Residue Edits on a Minibinder for a Neisseria DUF2513 Domain-Containing Protein

The target is a DUF2513 domain-containing protein from Neisseria.

Target sequence: MKRGWDLIREILTALEEADGTDVRLMAKDFPDWPSESVSYHLWLLIQSGLIVGRCNHDMPRKGFQCYGVCMTWTGQEFLAAVRSDTAWKKIKTLLKNKAVDLSYESIKSAALEALKSSF

Starting design: SREERERLKREFREAALEAIEALDEIPGDSQANRDYKALNGFFLVVSQVIFQELMRKAAAGEGDVEEIFERARRIIENLREAIERARRRAAQ

Here is the predicted structure of the unmutated complex.
Amino acid sequence: MKRGWDLIREILTALEEADGTDVRLMAKDFPDWPSESVSYHLWLLIQSGLIVGRCNHDMPRKGFQCYGVCMTWTGQEFLAAVRSDTAWKKIKTLLKNKAVDLSYESIKSAALEALKSSF
Amino acid sequence: SREERERLKREFREAALEAIEALDEIPGDSQANRDYKALNGFFLVVSQVIFQELMRKAAAGEGDVEEIFERARRIIENLREAIERARRRAAQ
């Protein structure tokens, strides 16, 4: 996932820059990344509701292709937060500056603790 | 109002806990499932940070309170949509 976060940020940024156009972003639009990796991350973003787009299959397989059309409101909030120095600092504090492993289990543990103390 | 802030905090807490339950139901047996859970777990953390800042601003009278509450309600709504997606994925 570490390199996947960089690609996710690049995809969201590219969709932000393409806003208001008829552009559909796909693997060829990210030539510095393996095509399969781009398609995989587009699929993850679509499945997670961060972008609007479509894939030729329900899940990754040979010949898997996806395109992204735009960010949802959720995607815009996500991108804004990860680019804001202030919000990013608070996110790292919530995760207790243990960003080395952004596994679900470590993220879940931090989120649960924050919910107990803040809400 | 203070009453609205407290109501929104309760709603957010309930949605966040349910989102964690929904993600926990997704098996961690494939890379795709592990990545999905990590991304959505991180999205939950982002949501908590934004929501907390919105509640702080509302309590401090910083900015347009109605706009703050609308944005807070949107965050809760987005979490509920994420719960539905996670539940559908877990059912597959």
């Amino acid at each position: 996932m570490k390199r996947g976060w960089d690609l996710i940020r690049e995809i969201l940024t590219a969709l932000e820059e393409a806003d208001g156009t008829d552009v559909r972003l796909m693997a060829k639009d990210f030539p510095d990344w393996p095509s399969e990796s781009v398609s995989y991350h587009l699929w993850l973003l679509i499945q997670s509701g961060l972008i609007v787009g479509r894939c030729n299959h329900d899940m990754p397989r040979k010949g898997f292709q996806c395109y992204g059309v735009c960010m949802t409101w959720t995607g815009q909030e996500f991108l804004a937060a990860v680019r804001s120095d202030t919000a990013w600092k608070k996110i790292k504090t919530l995760l207790k500056n243990k960003a080395v492993d952004l596994s679900y289990e470590s993220i879940k543990s931090a989120a649960l603790e924050a919910l107990k103390s803040s809400f | 109002s203070r009453e609205e802030r407290e109501r929104l905090k309760r709603e957010f807490r309930e949605a966040a806990l349910e989102a964690i339950e929904a993600l926990d139901e997704i098996p961690g047996d494939s890379q795709a499932n592990r990545d999905y859970k990590a991304l959505n777990g991180f999205f939950l953390v982002v949501s908590q940070v934004i929501f907390q800042e919105l509640m702080r601003k509302a309590a401090a009278g910083e900015g347009d309170v109605e706009e703050i509450f609308e944005r807070a309600r949107r965050i809760i709504e987005n979490l509920r949509e994420a719960i539905e997606r996670a539940r559908r994925r877990a059912a597959q």

The structures and the binding outcomes in this document were all computed; none was measured in an experiment.

1. The first design carried two edits to helix 2 of the starting binder, A32E and N40Y. Together they were predicted to be very harmful to binding, so the starting design remained the incumbent. The binder's Ala32 had rested against the target's Trp43. Glu32 kept that contact and also reached the target's Pro60. At the other site, the binder's Asn40 had hydrogen-bonded to the target's Ser48, whereas Tyr40 settled on no lasting partner. The lost hydrogen bond may be part of the cause, but the two edits were not separated.

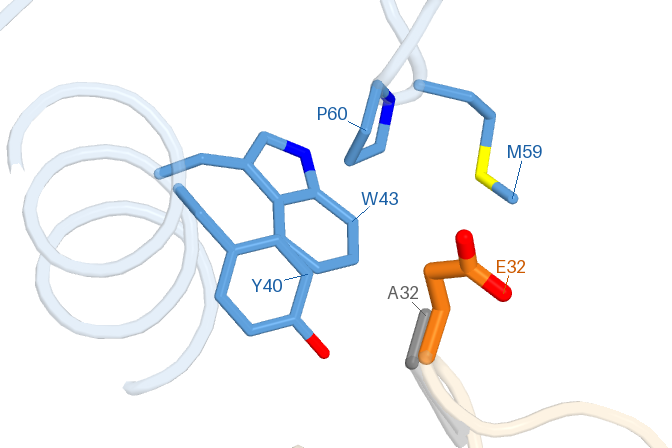
Close-up of A32E, with the old side chain in gray, the new one in orange and the target's Tyr40, Trp43, Met59 and Pro60 in blue. Each close-up shows one of several predicted models, with close polar atoms joined by dashes; only those that persist from model to model count as bonds in the text.

2. The next design combined I20V in helix 1 with V49A in helix 2. The modelled interaction got weaker, and both edits were dropped. The binder's Ile20 had lain against the target's Lys108 and Leu112, and its backbone had hydrogen-bonded to the target's Tyr104. Val20 kept the two side-chain contacts but not the backbone bond. Val49 had covered the target's Lys90 and Ile91, which Ala49 hardly reached. Valine is slightly smaller than isoleucine, so some nonpolar contact may have been lost at position 20. How the blame divides between the sites is unknown.

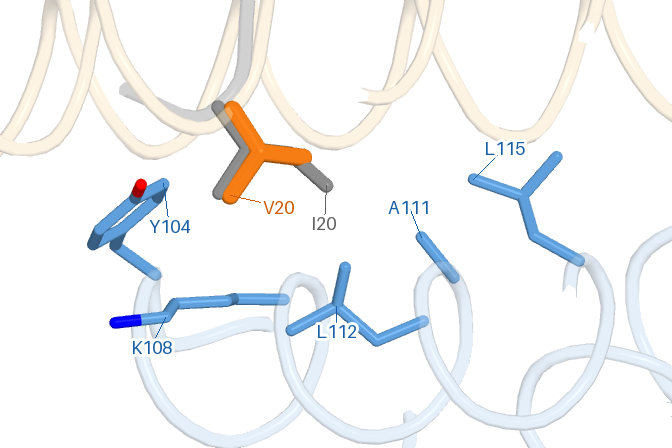
Close-up of I20V, shown with the target's Tyr104, Lys108, Ala111, Leu112 and Leu115.

3. Two tryptophans came next, both in helix 2: K37W and L44W. This pair was predicted to impair binding severely, and the incumbent stood. On contacts alone that is surprising. The binder's Lys37 had touched only the target's Tyr104, while Trp37 touched Tyr104, Ile107 and Lys108. The binder's Leu44 had made little contact, while Trp44 lay against the target's Ala111, Ala114 and Leu115. Elsewhere, the backbone hydrogen bond from the binder's Ile20 to Tyr104 disappeared. The contacts do not explain so large a loss, and they show that a longer contact list need not mean a better prediction.

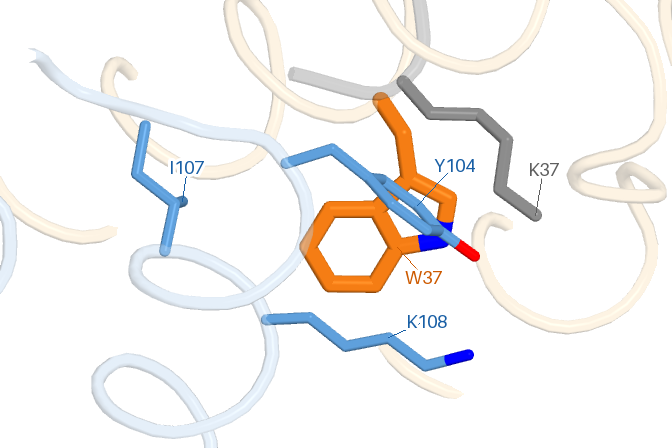
Close-up of K37W, shown with the target's Tyr104, Ile107 and Lys108.

4. This design paired R13K in helix 1 with Q52L in helix 2. It was predicted to improve binding, so both edits were carried forward in a new incumbent. The binder's Arg13 had packed on the target's Phe119 and hydrogen-bonded to the backbone of Leu115. Lys13 gave up that bond but lay against both residues. Gln52 had hydrogen-bonded to the target's Ser118 and touched Phe119, and Leu52 packed against both. A nonpolar leucine plausibly suits the aromatic Phe119 better than a polar glutamine does, although the gain belongs to the pair.

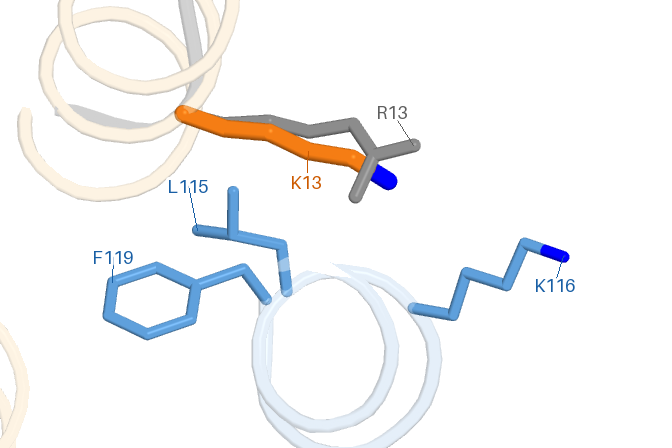
Close-up of R13K, shown with the target's Leu115, Lys116 and Phe119.

5. The edits here were L17E in helix 1 and D35M in helix 2. The modelled interaction became much weaker, and neither edit was kept. The binder's Leu17 had packed against the target's Leu115, a contact that nearly vanished with Glu17. Asp35 had hydrogen-bonded to the target's Tyr40 and also touched Met1 and Leu44. Met35 still lay on Tyr40 and Leu44 but lost both the hydrogen bond and Met1. A charged glutamate is probably a poor match for the nonpolar Leu115, though the change at position 35 could have done as much damage.

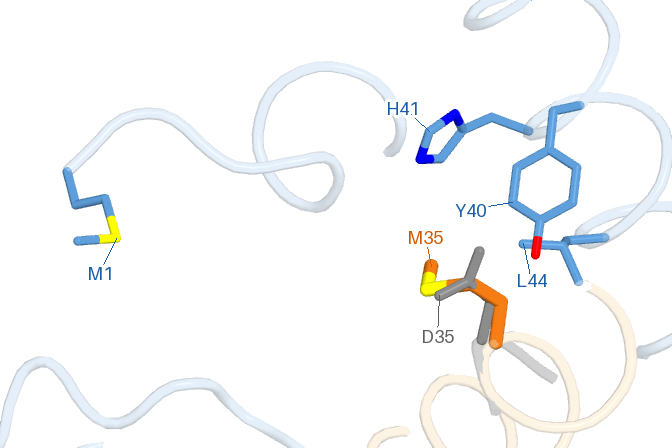
Close-up of D35M, shown with the target's Met1, Tyr40, His41 and Leu44.

6. Two helix 2 side chains were cut back in this design, through F43N and V49G. The pair was predicted to be harmless, leaving binding about level, and the incumbent was retained. The binder's Phe43 had touched the target's Thr74 and Phe78, and Asn43 kept only Phe78. Val49 had covered the target's Lys90 and Ile91, and Gly49 made only fleeting contact there. The salt bridge between the binder's Glu53 and Lys90 was lost as well. These contacts therefore seem to have counted for little, unless a gain at one site hid a loss at the other.

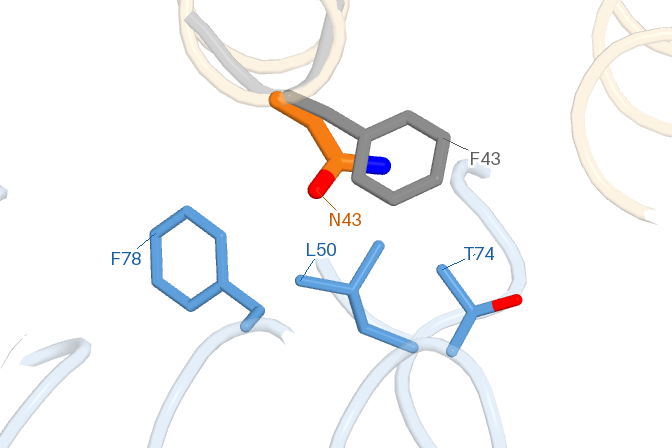
Close-up of F43N, shown with the target's Leu50, Thr74 and Phe78.

7. K13Y in helix 1 was joined with L39H in helix 2. Together they were predicted to be very harmful, and the incumbent did not change. Tyr13 touched the target's Leu115 and Phe119, just as Lys13 had. The binder's Leu39 had sat among the target's Trp5, Leu44 and Phe78, but His39 held on to Leu44 alone. Histidine is more polar than leucine, so it probably fits these largely nonpolar neighbours less well. Since Tyr13 was also present, position 39 cannot be given all the blame.

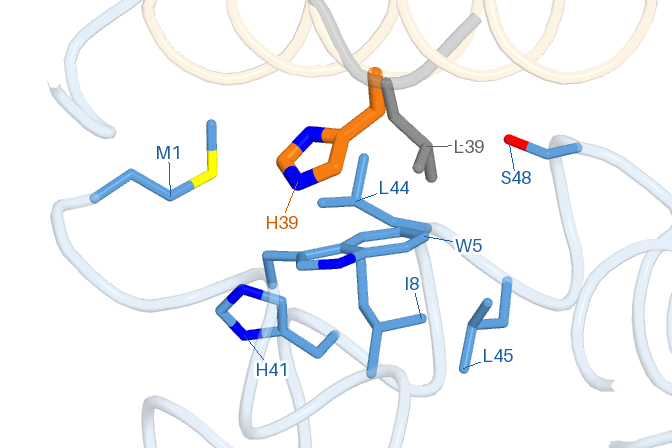
Close-up of L39H, shown with the target's Met1, Trp5, Ile8, His41, Leu44, Leu45 and Ser48.

8. Helix 3 received both edits this time, R71K and R89Y. Binding was predicted to stay about the same, and the incumbent was kept. The binder's Arg71 had formed a salt bridge with the target's Glu77 and lain against Trp73. Lys71 made neither contact reliably, despite carrying the same positive charge. At position 89, tyrosine replaced arginine against the target's Trp43 without losing the contact. The salt bridge to Glu77 may add little to the prediction, though a small benefit from Tyr89 could have masked its loss.

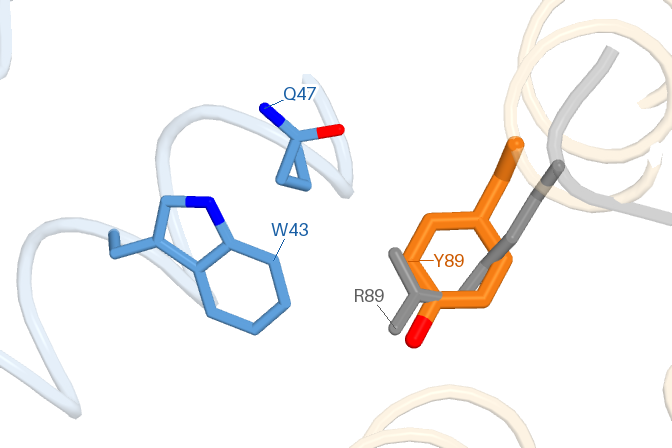
Close-up of R89Y, shown with the target's Trp43 and Gln47.

9. Both edits in this design put a tyrosine into helix 2: K37Y and F51Y. The pair was predicted to impair binding badly, and it was set aside. The binder's Tyr37 still touched the target's Tyr104, as Lys37 had. Phe51 had packed on the target's Phe119, but Tyr51 found no stable contact. In helix 1, Phe12 lost its hold on the target's Leu115, and Leu23 lost Tyr104. The missing contact between Phe51 and Phe119 offers a possible reason, since two nonpolar aromatic rings suit each other, but Tyr37 may also have contributed.

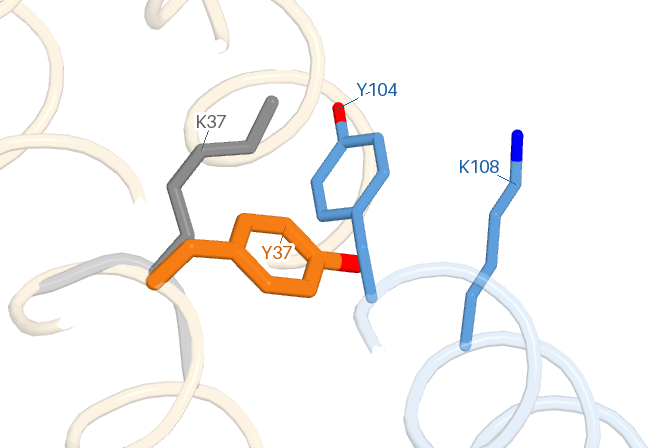
Close-up of K37Y, shown with the target's Tyr104 and Lys108.

10. K9N in helix 1 and D35S in helix 2 were tried together. The modelled interaction got far weaker, so the incumbent held its place. The binder's Lys9 had lain against the target's Phe119, which the shorter Asn9 scarcely met. Ser35 preserved the hydrogen bond that Asp35 had made to the target's Tyr40, along with contacts to Tyr40 and Leu44, but it lost Met1. That hydrogen bond was evidently not enough to protect the design. The smaller side chains may simply have covered less of the target, with the share of each edit unresolved.

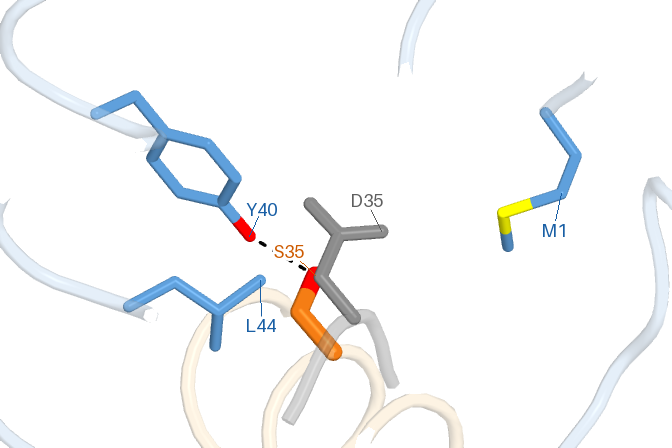
Close-up of D35S, shown with the target's Met1, Tyr40 and Leu44.

11. This design changed two helix 2 positions by a single methylene each, through D35E and Q48N. It was predicted to be very harmful, and neither edit was adopted. The longer Glu35 kept the hydrogen bond to the target's Tyr40 but lost contact with Met1 and Leu44. The binder's Gln48 had hydrogen-bonded to the backbone of the target's Ala111 while packing on Ala111, Leu115 and Phe119. Asn48 lost that bond and made only weak contacts. The shorter amide probably could not replace glutamine's reach, but Glu35 may share the responsibility.

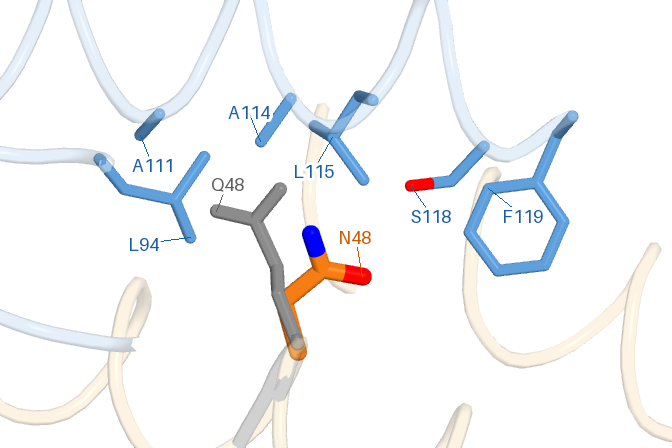
Close-up of Q48N, shown with the target's Leu94, Ala111, Ala114, Leu115, Ser118 and Phe119.

12. D24A in helix 1 was combined with L39V in helix 2. The pair was predicted to weaken binding greatly, and the incumbent remained. The binder's Asp24 had formed a salt bridge with the target's Lys108 and a hydrogen bond with Tyr104, despite the like charge of Glu105 nearby. Ala24 kept only a trace of contact with Tyr104. Val39 still touched the target's Trp5 and Leu44 but no longer Phe78. Losing the charge pairing with Lys108 is a plausible cause, with the smaller side chain at position 39 as another.

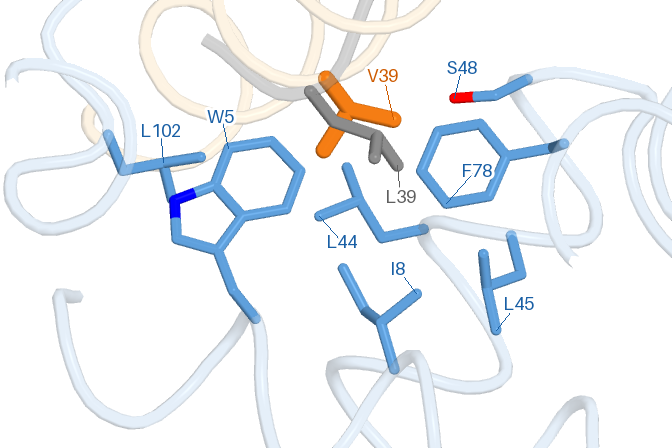
Close-up of L39V, shown with the target's Trp5, Ile8, Leu44, Leu45, Ser48, Phe78 and Leu102.

13. The edits were A32Y and K37E, both in helix 2. The modelled interaction got weaker, and the incumbent was left as it was. The binder's Ala32 had touched only the target's Trp43, while Tyr32 spread over Tyr40, Trp43, Met59 and Pro60. Glu37 still met the target's Tyr104, although the charge at that position had reversed. Nothing in these contacts accounts for the loss. As with the two tryptophans, added contact did not bring a better prediction.

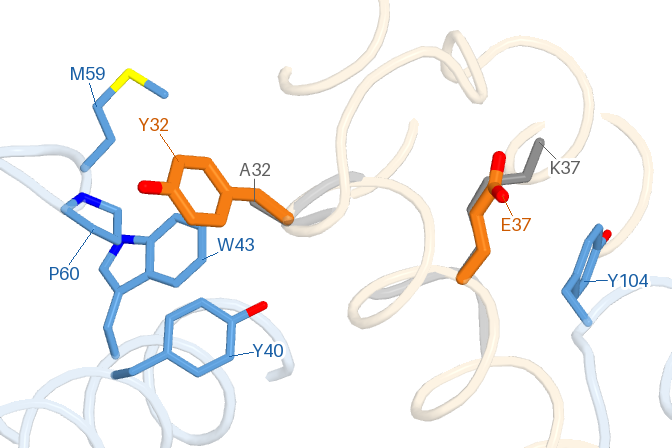
Close-up of A32Y and K37E, shown with the target's Tyr40, Trp43, Met59, Pro60 and Tyr104.

14. Two small helix 2 residues each grew slightly here, through A38T and G41A. The pair was predicted to be helpful, and both edits joined the incumbent. The binder's Ala38 had made only light contact with the target, whereas Thr38 hydrogen-bonded to the backbone of Tyr104. Gly41 had only brushed Ile107, and Ala41 packed on both Tyr104 and Ile107. The backbone hydrogen bond to Tyr104 passed from the binder's Ile20 to its Asp24. The new contacts around Tyr104 may explain the gain, which cannot be divided between the edits.

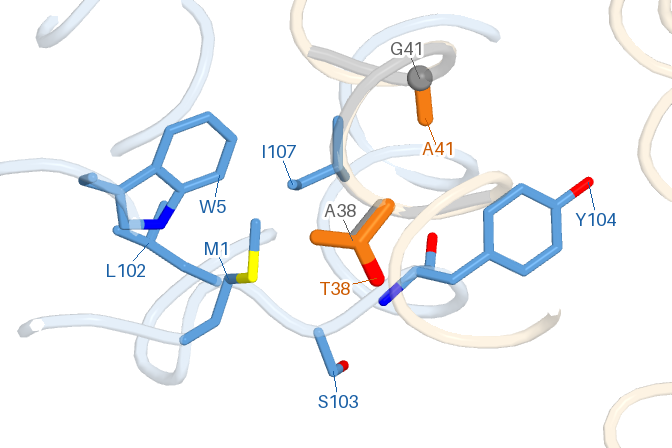
Close-up of A38T and G41A, shown with the target's Met1, Trp5, Leu102, Ser103, Tyr104 and Ile107.

15. F12E in helix 1 accompanied F43P in helix 2. This design was predicted to be very harmful, and both edits were discarded. The binder's Phe12 had packed against the target's Leu115 and Phe119, but Glu12 hardly touched Leu115. Phe43 had rested on the target's Thr74, and Pro43 made only slight contact with Ser48. Replacing a nonpolar ring with a charged group beside Leu115 and Phe119 is a likely cost. Proline also tends to disturb helices, so the damage could have come from either site.

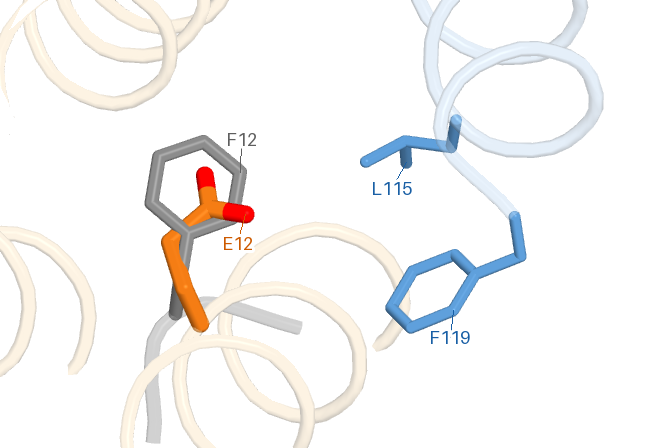
Close-up of F12E, shown with the target's Leu115 and Phe119.

16. Attention returned to helix 3 with I75L and R89W. The two edits were predicted to be harmless, with no real change in binding, and the incumbent stayed in place. The binder's Ile75 had touched the target's Trp73, but Leu75 had no dependable contact. Trp89 kept Arg89's contact with the target's Trp43 and added Gln47. The large aromatic ring was evidently tolerated at position 89, yet its extra contact brought no visible benefit, at least in this pairing.

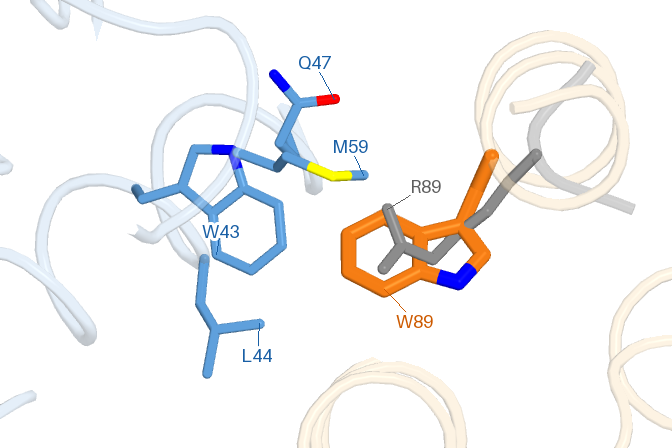
Close-up of R89W, shown with the target's Trp43, Leu44, Gln47 and Met59.

17. This design paired Y36F with F43N, both in helix 2. It was predicted to improve binding, and both edits were carried forward. The binder's Tyr36 had touched the target's Leu44, Gln47 and Ser48, whereas Phe36 kept only Gln47. Asn43 exchanged Phe43's contact with Thr74 for one with Phe78. Lys13 also gained a hydrogen bond to the backbone of the target's Leu115. The local contacts at the edited sites do not clearly explain the gain. F43N had been harmless beside V49G, but that does not prove that Y36F alone was responsible.

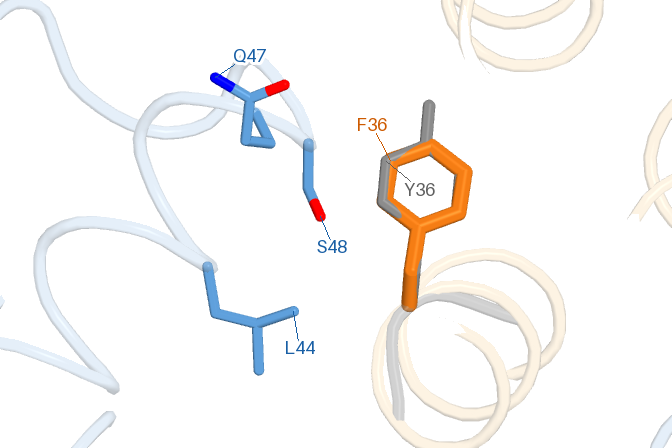
Close-up of Y36F, shown with the target's Leu44, Gln47 and Ser48.

The last incumbent was the best design overall, with a predicted interaction far stronger than that of the starting design. It carried R13K, Y36F, A38T, G41A, F43N and Q52L.

Final design: SREERERLKREFKEAALEAIEALDEIPGDSQANRDFKTLNAFNLVVSQVIFLELMRKAAAGEGDVEEIFERARRIIENLREAIERARRRAAQ

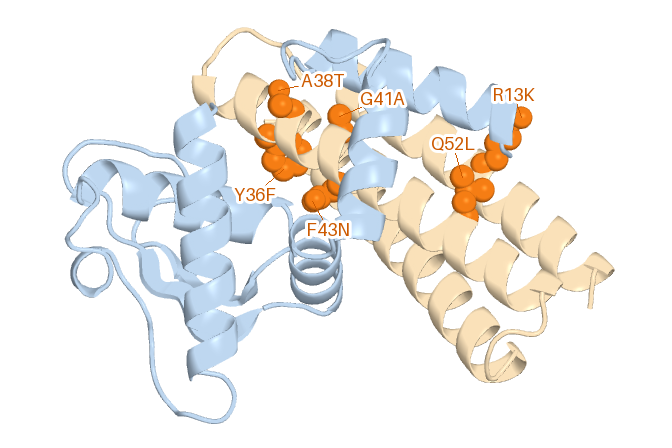
The whole final complex, with the target in pale blue, the binder in pale orange and the side chains that differ from the start as orange spheres.

What this target wants from a binder

The predictions favor a nonpolar face on helices 1 and 2. Phe12 and Leu17 meet the target's Leu115, and glutamate at either position appeared in a much weaker design. Leu39 sits among Trp5, Leu44 and Phe78, and both histidine and valine there came with large losses. Phe51 and Leu52 serve the Phe119 end, where a nonpolar side chain looks like the safer choice.

A few polar positions also appear to matter. Asp35 is best left alone: methionine, serine and glutamate all coincided with large losses, and all three lost contact with Met1. Asp24 pairs with Lys108, and Gln48 reaches the backbone of Ala111. Lysine is favored at position 13, and at position 37 no replacement for lysine was predicted to help. Near Tyr104, small residues such as Thr38 and Ala41 are favored.

Other positions look more forgiving. Asparagine was accepted at position 43, and helix 3 tolerated changes at positions 71, 75 and 89. The predictions advise against adding bulk just to gain contacts, as the designs with Trp37 and Trp44 or with Tyr32 show. Because every design carried two edits, these lessons about single positions remain provisional.